The site on this target, the bacterial D,D-heptose 1,7-bisphosphate phosphatase, poses a problem of mixed chemistry. Loops crowded with carboxylates lie beside a patch of proline, methionine and leucine, so a binder has to cover nonpolar surface while compensating any charges it takes out of water. Our binder is a 119-residue nanobody. All structures and binding changes here are a computational model's predictions, not observations.

Target sequence: MLHELVKAVFLDKDGTLIRDEPYNVDPAKVVFEDDVFEGLRTLQGDGYRLVIISNQPGLAMGLFSQTELDALVHYFEDRFAENGIMLAGFYYCPHLPAAQDIACECRKPEPGMLLRAARELHIDLSKSWMIGDILNDVEAGNRAGCRTVLIDNGNETEWETGPYREPHYTTRYFLDATDYITAQTISSDDTTQLP

Starting nanobody: QVQLVESGGGLVQPGGSLRLSCAASGFTFKDSDMYWVRQAPGKGPEWLSHMFGGIGTTKYTDSVKGRFTISRDNAKNTLYLQMNSLKPDDTAVYYCVALRSYRNLKLYWGQGTQVTVSS

Numbering runs sequentially along each chain, without an antibody scheme. Swaps are always in the nanobody, and each mutant is built on the best design so far, the template.

At the outset, the nanobody's CDR3 faces the acidic loops, with R103 salt-bridged to target D12, D20 and D133. CDR2 lies against target Y23 and L63, and framework W47 against target M61 and L96.

## Mutant 1

F52->V + K59->Q + R103->K + L105->V vs. the template: weaker predicted binding. In CDR2, F52 rests on target Y23 and K59 on L63. In CDR3, R103 holds the aspartates and L105 covers target P57 and P97. The mutant has no reliable pose. Its lysine keeps the charge at 103, but both valines shorten packing side chains, and the blame cannot be divided.

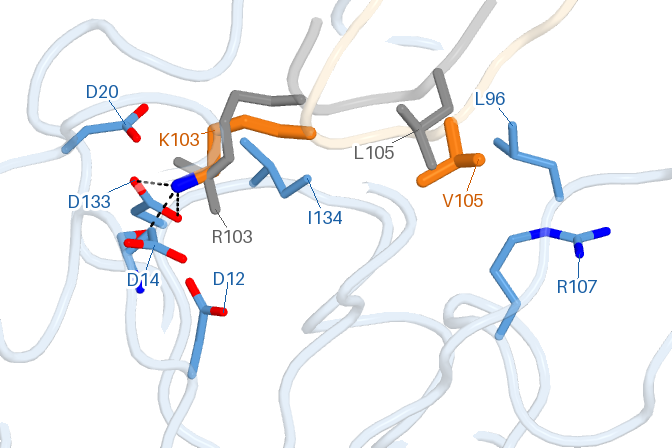
R103->K and L105->V near target D12, D20, L96 and D133, with old side chains gray, new ones orange and target residues blue. Only one of the repeated predictions is pictured each time, with dashes for its possible hydrogen bonds; the text follows the consensus of the predictions, so the two can differ.

## Mutant 2

As a result of F52->A + Y102->L + R103->N, predicted affinity decreases. Y102, in CDR3, hydrogen-bonds to target D20 and lies against P22 and Y23. Leucine cannot make that bond, asparagine brings no charge to the aspartates, and alanine removes the ring at 52. Any of these might explain why the model cannot place the mutant confidently.

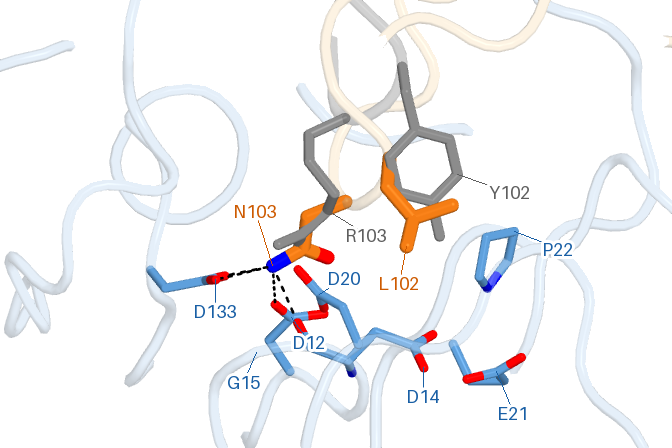
R103->N and Y102->L with target D12, D20, P22 and D133.

## Mutant 3

Per the model, S101->D + N104->Y + K106->H, all in CDR3, probably enhances recognition of the target. N104 only hydrogen-bonds to target N136 and touches E158. Tyrosine spreads across I134, N136, E156 and E158, and hydrogen-bonds to E156, R165 and the L135 backbone. Position 106 trades a salt bridge to target E160 for a hydrogen bond to E158.

There are costs. D101 puts a negative charge beside target E158, and the nanobody's L107 leaves P97. R103 gains target N155 but loses D12 and the D14 backbone. I suspect the tyrosine outweighs all this, though it is not tested alone. This becomes the template.

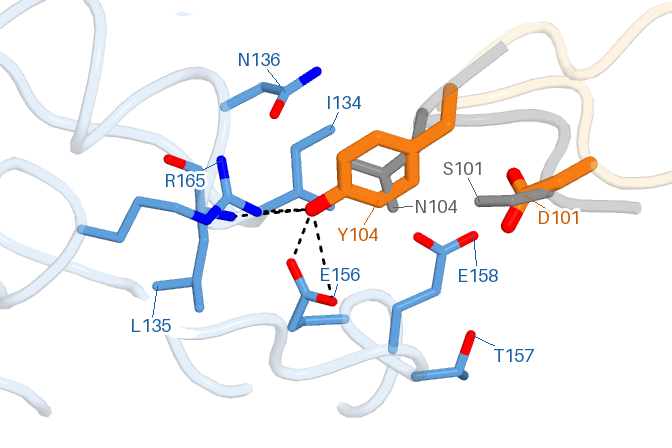
N104->Y and S101->D with target I134, L135, N136, E156, E158 and R165.

## Mutant 4

Looking at T57->S + L99->S, the predicted binding verdict is favorable. T57, in CDR2, has no stable contact, L99 in CDR3 only grazes target Y23, and neither serine engages the target. The gains appear nearby: the nanobody's Y35 hydrogen-bonds to target Y23, F52 reaches P22, and D101 hydrogen-bonds to T157. Smaller side chains may let the loops settle differently. Both serines are carried forward.

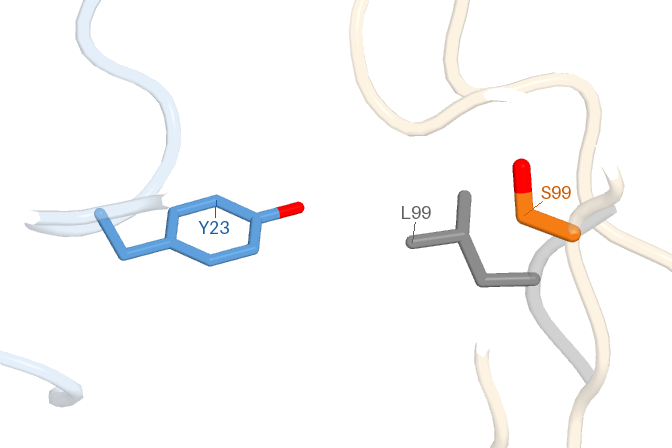
L99->S beside target Y23.

## Mutant 5

Y104->H + L105->W + H106->K vs. the template: much weaker predicted binding, with no dependable pose. Histidine probably cannot span the tyrosine's hydrogen-bond partners, and tryptophan may be too large where leucine meets target P57, M61 and P97. Lysine at 106 gives up the histidine's bond to E158, but it was present in the starting design, making it a less likely culprit.

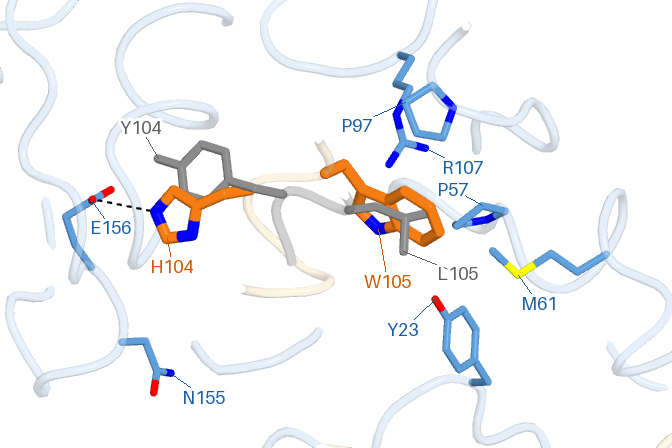
Y104->H and L105->W with target P57, M61, P97 and E156.

## Mutant 6

As a result of K30->S + D31->S + S32->A + R100->L, predicted affinity increases. None of these positions, in CDR1 or at 100 in CDR3, holds a steady target contact before or after. The contacts gained in mutant 4 even disappear. The swaps strip several charges from the loops, but the interface does not explain the improvement. This is the new template.

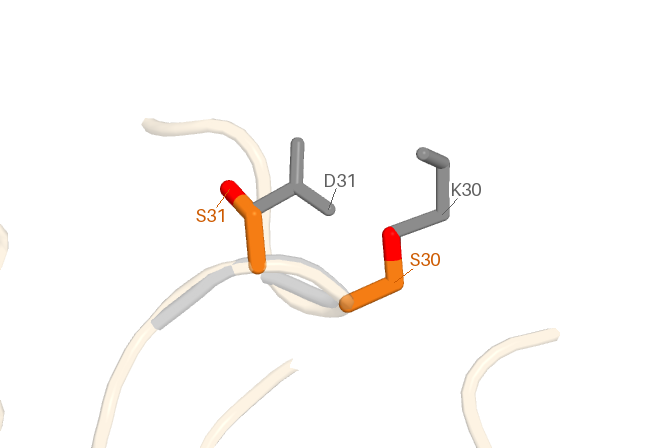
K30->S and D31->S, with the old binder laid onto the new pose and no target residue close enough to draw.

## Mutant 7

Per the model, F52->T + R103->Y + Y104->F probably impairs recognition of the target severely, and no convincing pose emerges. F52 here packs against target Y23 and L63, a surface threonine would cover poorly. Tyrosine at 103 cannot replace the salt bridge to D20, and phenylalanine at 104 keeps the ring but loses its hydrogen-bonding hydroxyl.

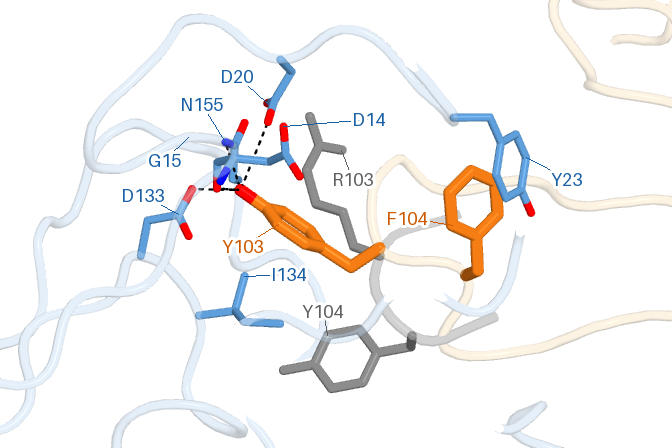
Y104->F and R103->Y with target D20, D133, I134 and N155.

## Mutant 8

Looking at F52->I + R103->P + Y104->F, the predicted binding verdict is strongly unfavorable. The same positions change, and again the docking is uncertain. Isoleucine keeps 52 nonpolar but offers target Y23 no flat face, while proline removes the charge facing D20 and constrains the CDR3 backbone. With R103 lost in both mutants, neither tells us what the hydroxyl at 104 is worth.

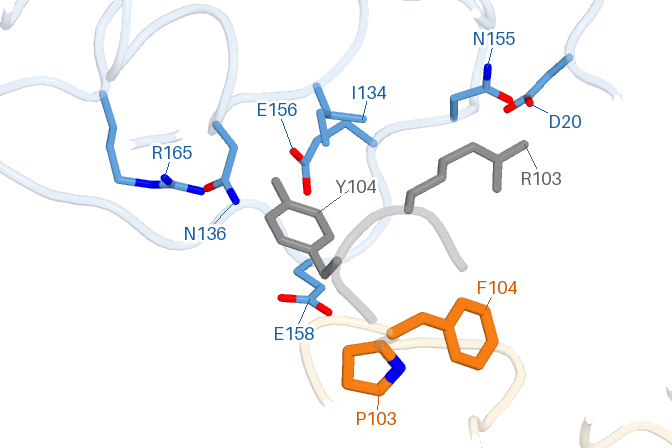
Y104->F and R103->P laid onto the template's pose, with target D20, I134, E156 and R165.

## Mutant 9

Y102->A + Y104->R + L105->F vs. the template: far weaker predicted binding. R103 stays, yet the model finds no pose it trusts, so that arginine is evidently not sufficient. Alanine abandons target D20, P22 and Y23, and phenylalanine changes the shape presented to P57 and P97. Arginine at 104 might seem suited to target E156 and E158, but the tyrosine also bonds to R165, which would repel it.

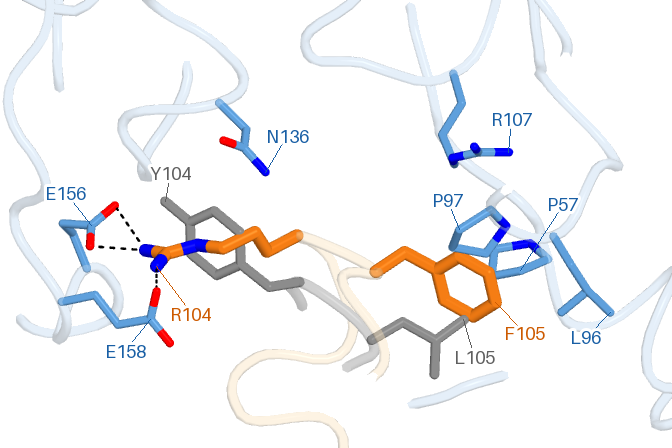
Y104->R and L105->F with target P57, P97, E156 and E158.

## Mutant 10

As a result of Y102->E + R103->F, predicted affinity drops sharply. Both original side chains bond to target D20. The mutant, which lacks a well-defined pose, offers that aspartate a like charge and a nonpolar ring, plausibly leaving it uncompensated.

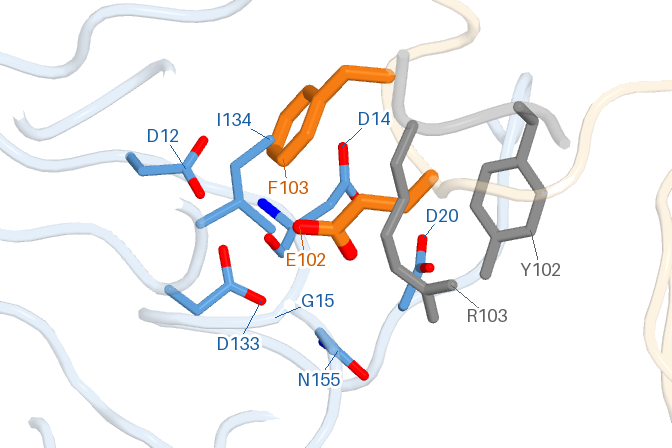
R103->F and Y102->E with target D12, D14, D20 and D133.

## Mutant 11

Per the model, Y102->K + R103->L probably does great harm to recognition of the target, and the placement is unreliable. In effect, the positive charge moves one residue along CDR3. Lysine could in principle reach target D20, but the ring against P22 and Y23 is gone and leucine faces the aspartates. The position of the charge seems to matter.

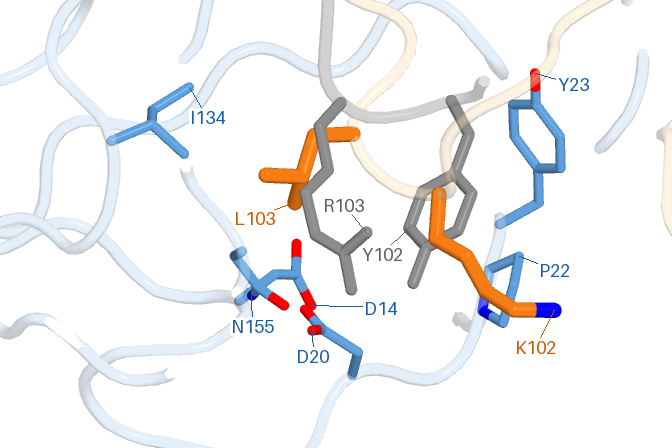
R103->L and Y102->K with target D20, P22, Y23 and I134.

## Mutant 12

Looking at G53->A + S99->G + D101->N, the predicted binding verdict is favorable. Position 53 in CDR2 and position 99 stay clear of the target. At 101, a nearly identical shape turns the repulsion with target E158 into a hydrogen bond. R103 also lets go of N155, recovers D12 and the D14 backbone, and packs against D20. Neutralizing 101 is the simplest explanation, though the other swaps could reshape the loops. This becomes the template.

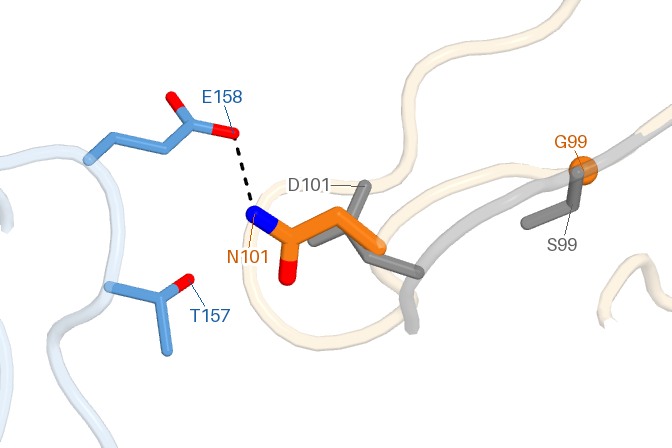
D101->N and S99->G with target T157 and E158.

## Mutant 13

I55->D + N101->D + R103->K vs. the template: weaker predicted binding. Here there is a pose to read. Position 55, in CDR2, remains out of contact, while D101 brings back the repulsion with target E158. K103 keeps D20, D133, I134 and the D14 backbone and touches N155, but misses D12. A single ammonium group probably spans the aspartates less well than arginine's broad guanidinium, although the added acids may share the blame.

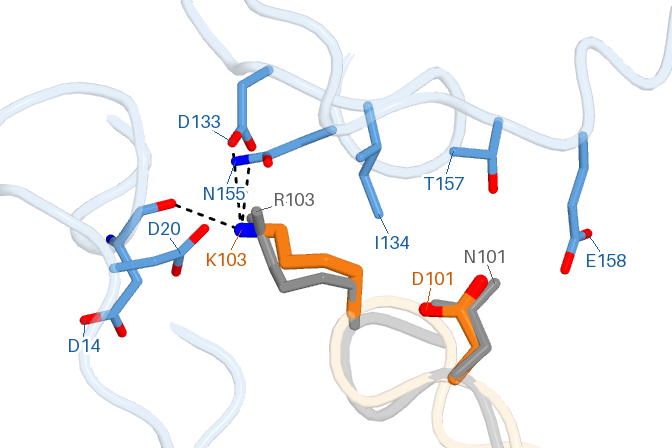
R103->K and N101->D with target D14, D20, D133 and E158.

## Mutant 14

As a result of K59->F + Y102->N + R103->F + L105->Y, predicted affinity falls steeply, with no credible pose. K59 hydrogen-bonds to the backbone of target L63, which a phenylalanine side chain cannot do. The mutant also gives up the ring at 102 and the salt bridges at 103, and brings a larger, more polar group to the nonpolar patch at 105.

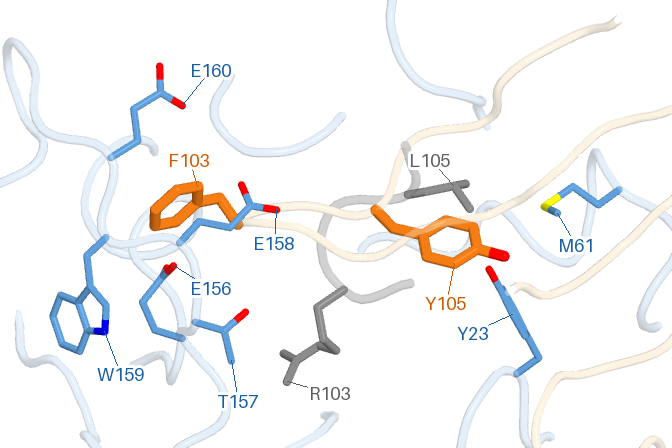
R103->F and L105->Y laid onto the template's pose, with target Y23, M61 and E158.

## Mutant 15

Per the model, Y35->L + Y104->R + L105->R + L107->T probably impairs recognition of the target badly. The nanobody's Y35, in CDR1, packs against target M61, while its L107 only brushes L96, P97 and Q100. With no secure pose to inspect, I suspect the arginines: one displaces the well-connected Y104, and the other brings charge to target P57, M61 and P97.

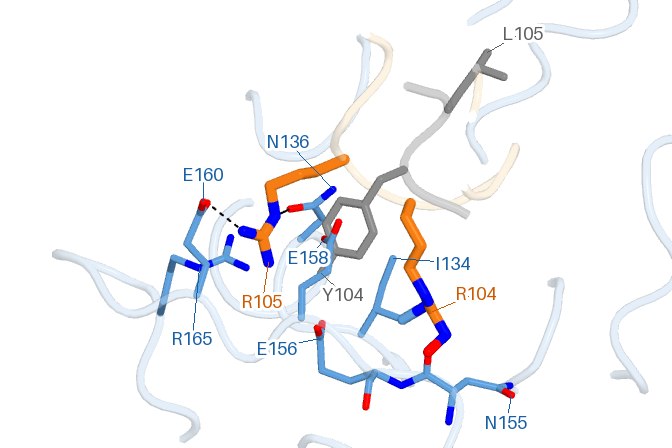
Y104->R and L105->R with target I134, N136, E156, E158 and R165.

## Mutant 16

Looking at N101->G + Y102->L + Y104->I, the predicted binding verdict is heavily unfavorable, and the pose is unresolved. These swaps remove the side-chain hydrogen bonds from 101 to target E158, from 102 to D20, and from 104 to E156 and R165. Hydrophobic bulk apparently cannot stand in for them.

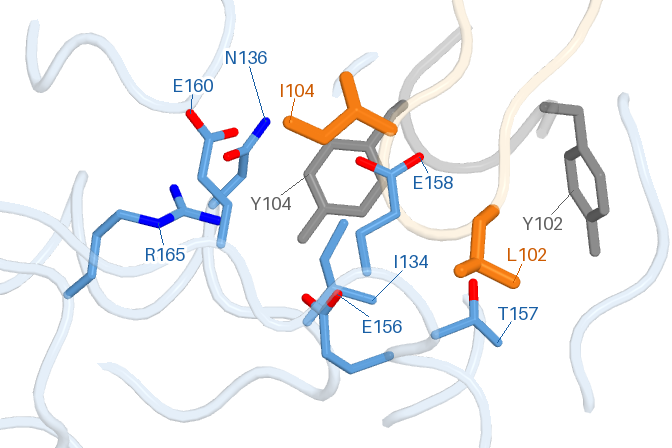
Y104->I and Y102->L laid onto the template's pose, with target I134, E156, E158 and R165.

## Mutant 17

Y35->L + Y104->M + L105->V vs. the template: much weaker predicted binding. Methionine lacks both the ring and the hydroxyl of Y104, while the other swaps shrink the side chains against target M61. Either loss could explain why the model settles on no clear arrangement.

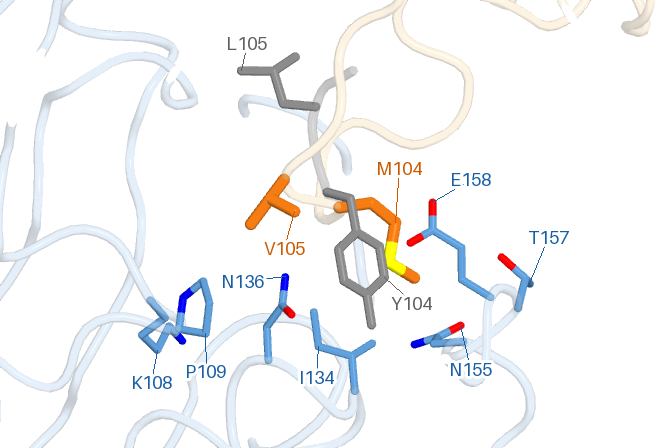
Y104->M and L105->V with target I134, N136 and E158.

## What the target wants

The best design is mutant 12, which has a confidently modelled interface and is predicted to bind far better than the start. It carries K30->S + D31->S + S32->A + G53->A + T57->S + L99->G + R100->L + S101->N + N104->Y + K106->H.

Final nanobody: QVQLVESGGGLVQPGGSLRLSCAASGFTFSSADMYWVRQAPGKGPEWLSHMFAGIGSTKYTDSVKGRFTISRDNAKNTLYLQMNSLKPDDTAVYYCVAGLNYRYLHLYWGQGTQVTVSS

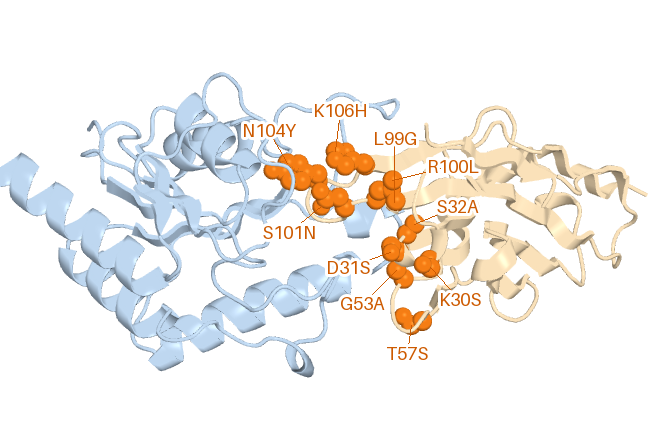
The final complex, with the target pale blue, the nanobody pale orange and side chains that differ from the start as orange spheres.

Every mutant combines swaps, so preferences at single positions are inferences. The predictions favor an interface carried by CDR3 residues 102 to 105. They favor arginine at 103 for target D12, D20 and D133, flanked by tyrosines that both pack and hydrogen-bond: Y102 at target D20, P22 and Y23, and Y104 at I134, E156 and R165. Leucine at 105 suits the nonpolar patch of P57, M61 and P97. Every mutant that replaces Y102, R103, Y104 or L105 fares worse.

Around this core, the predictions favor hydrogen-bonding side chains, N101 and H106, beside target E158. The nanobody's F52 covers target Y23, its Y35 and W47 cover M61, and its H50 and K59 meet L63. Small side chains at 30 to 32, 53, 57 and 99 accompany gains without touching the target.

They argue against an acid facing target D20 or E158, against removing or moving the charge at 103, against giving up the rings at 52, 102 and 104, and against changing the size or polarity of the leucine at 105.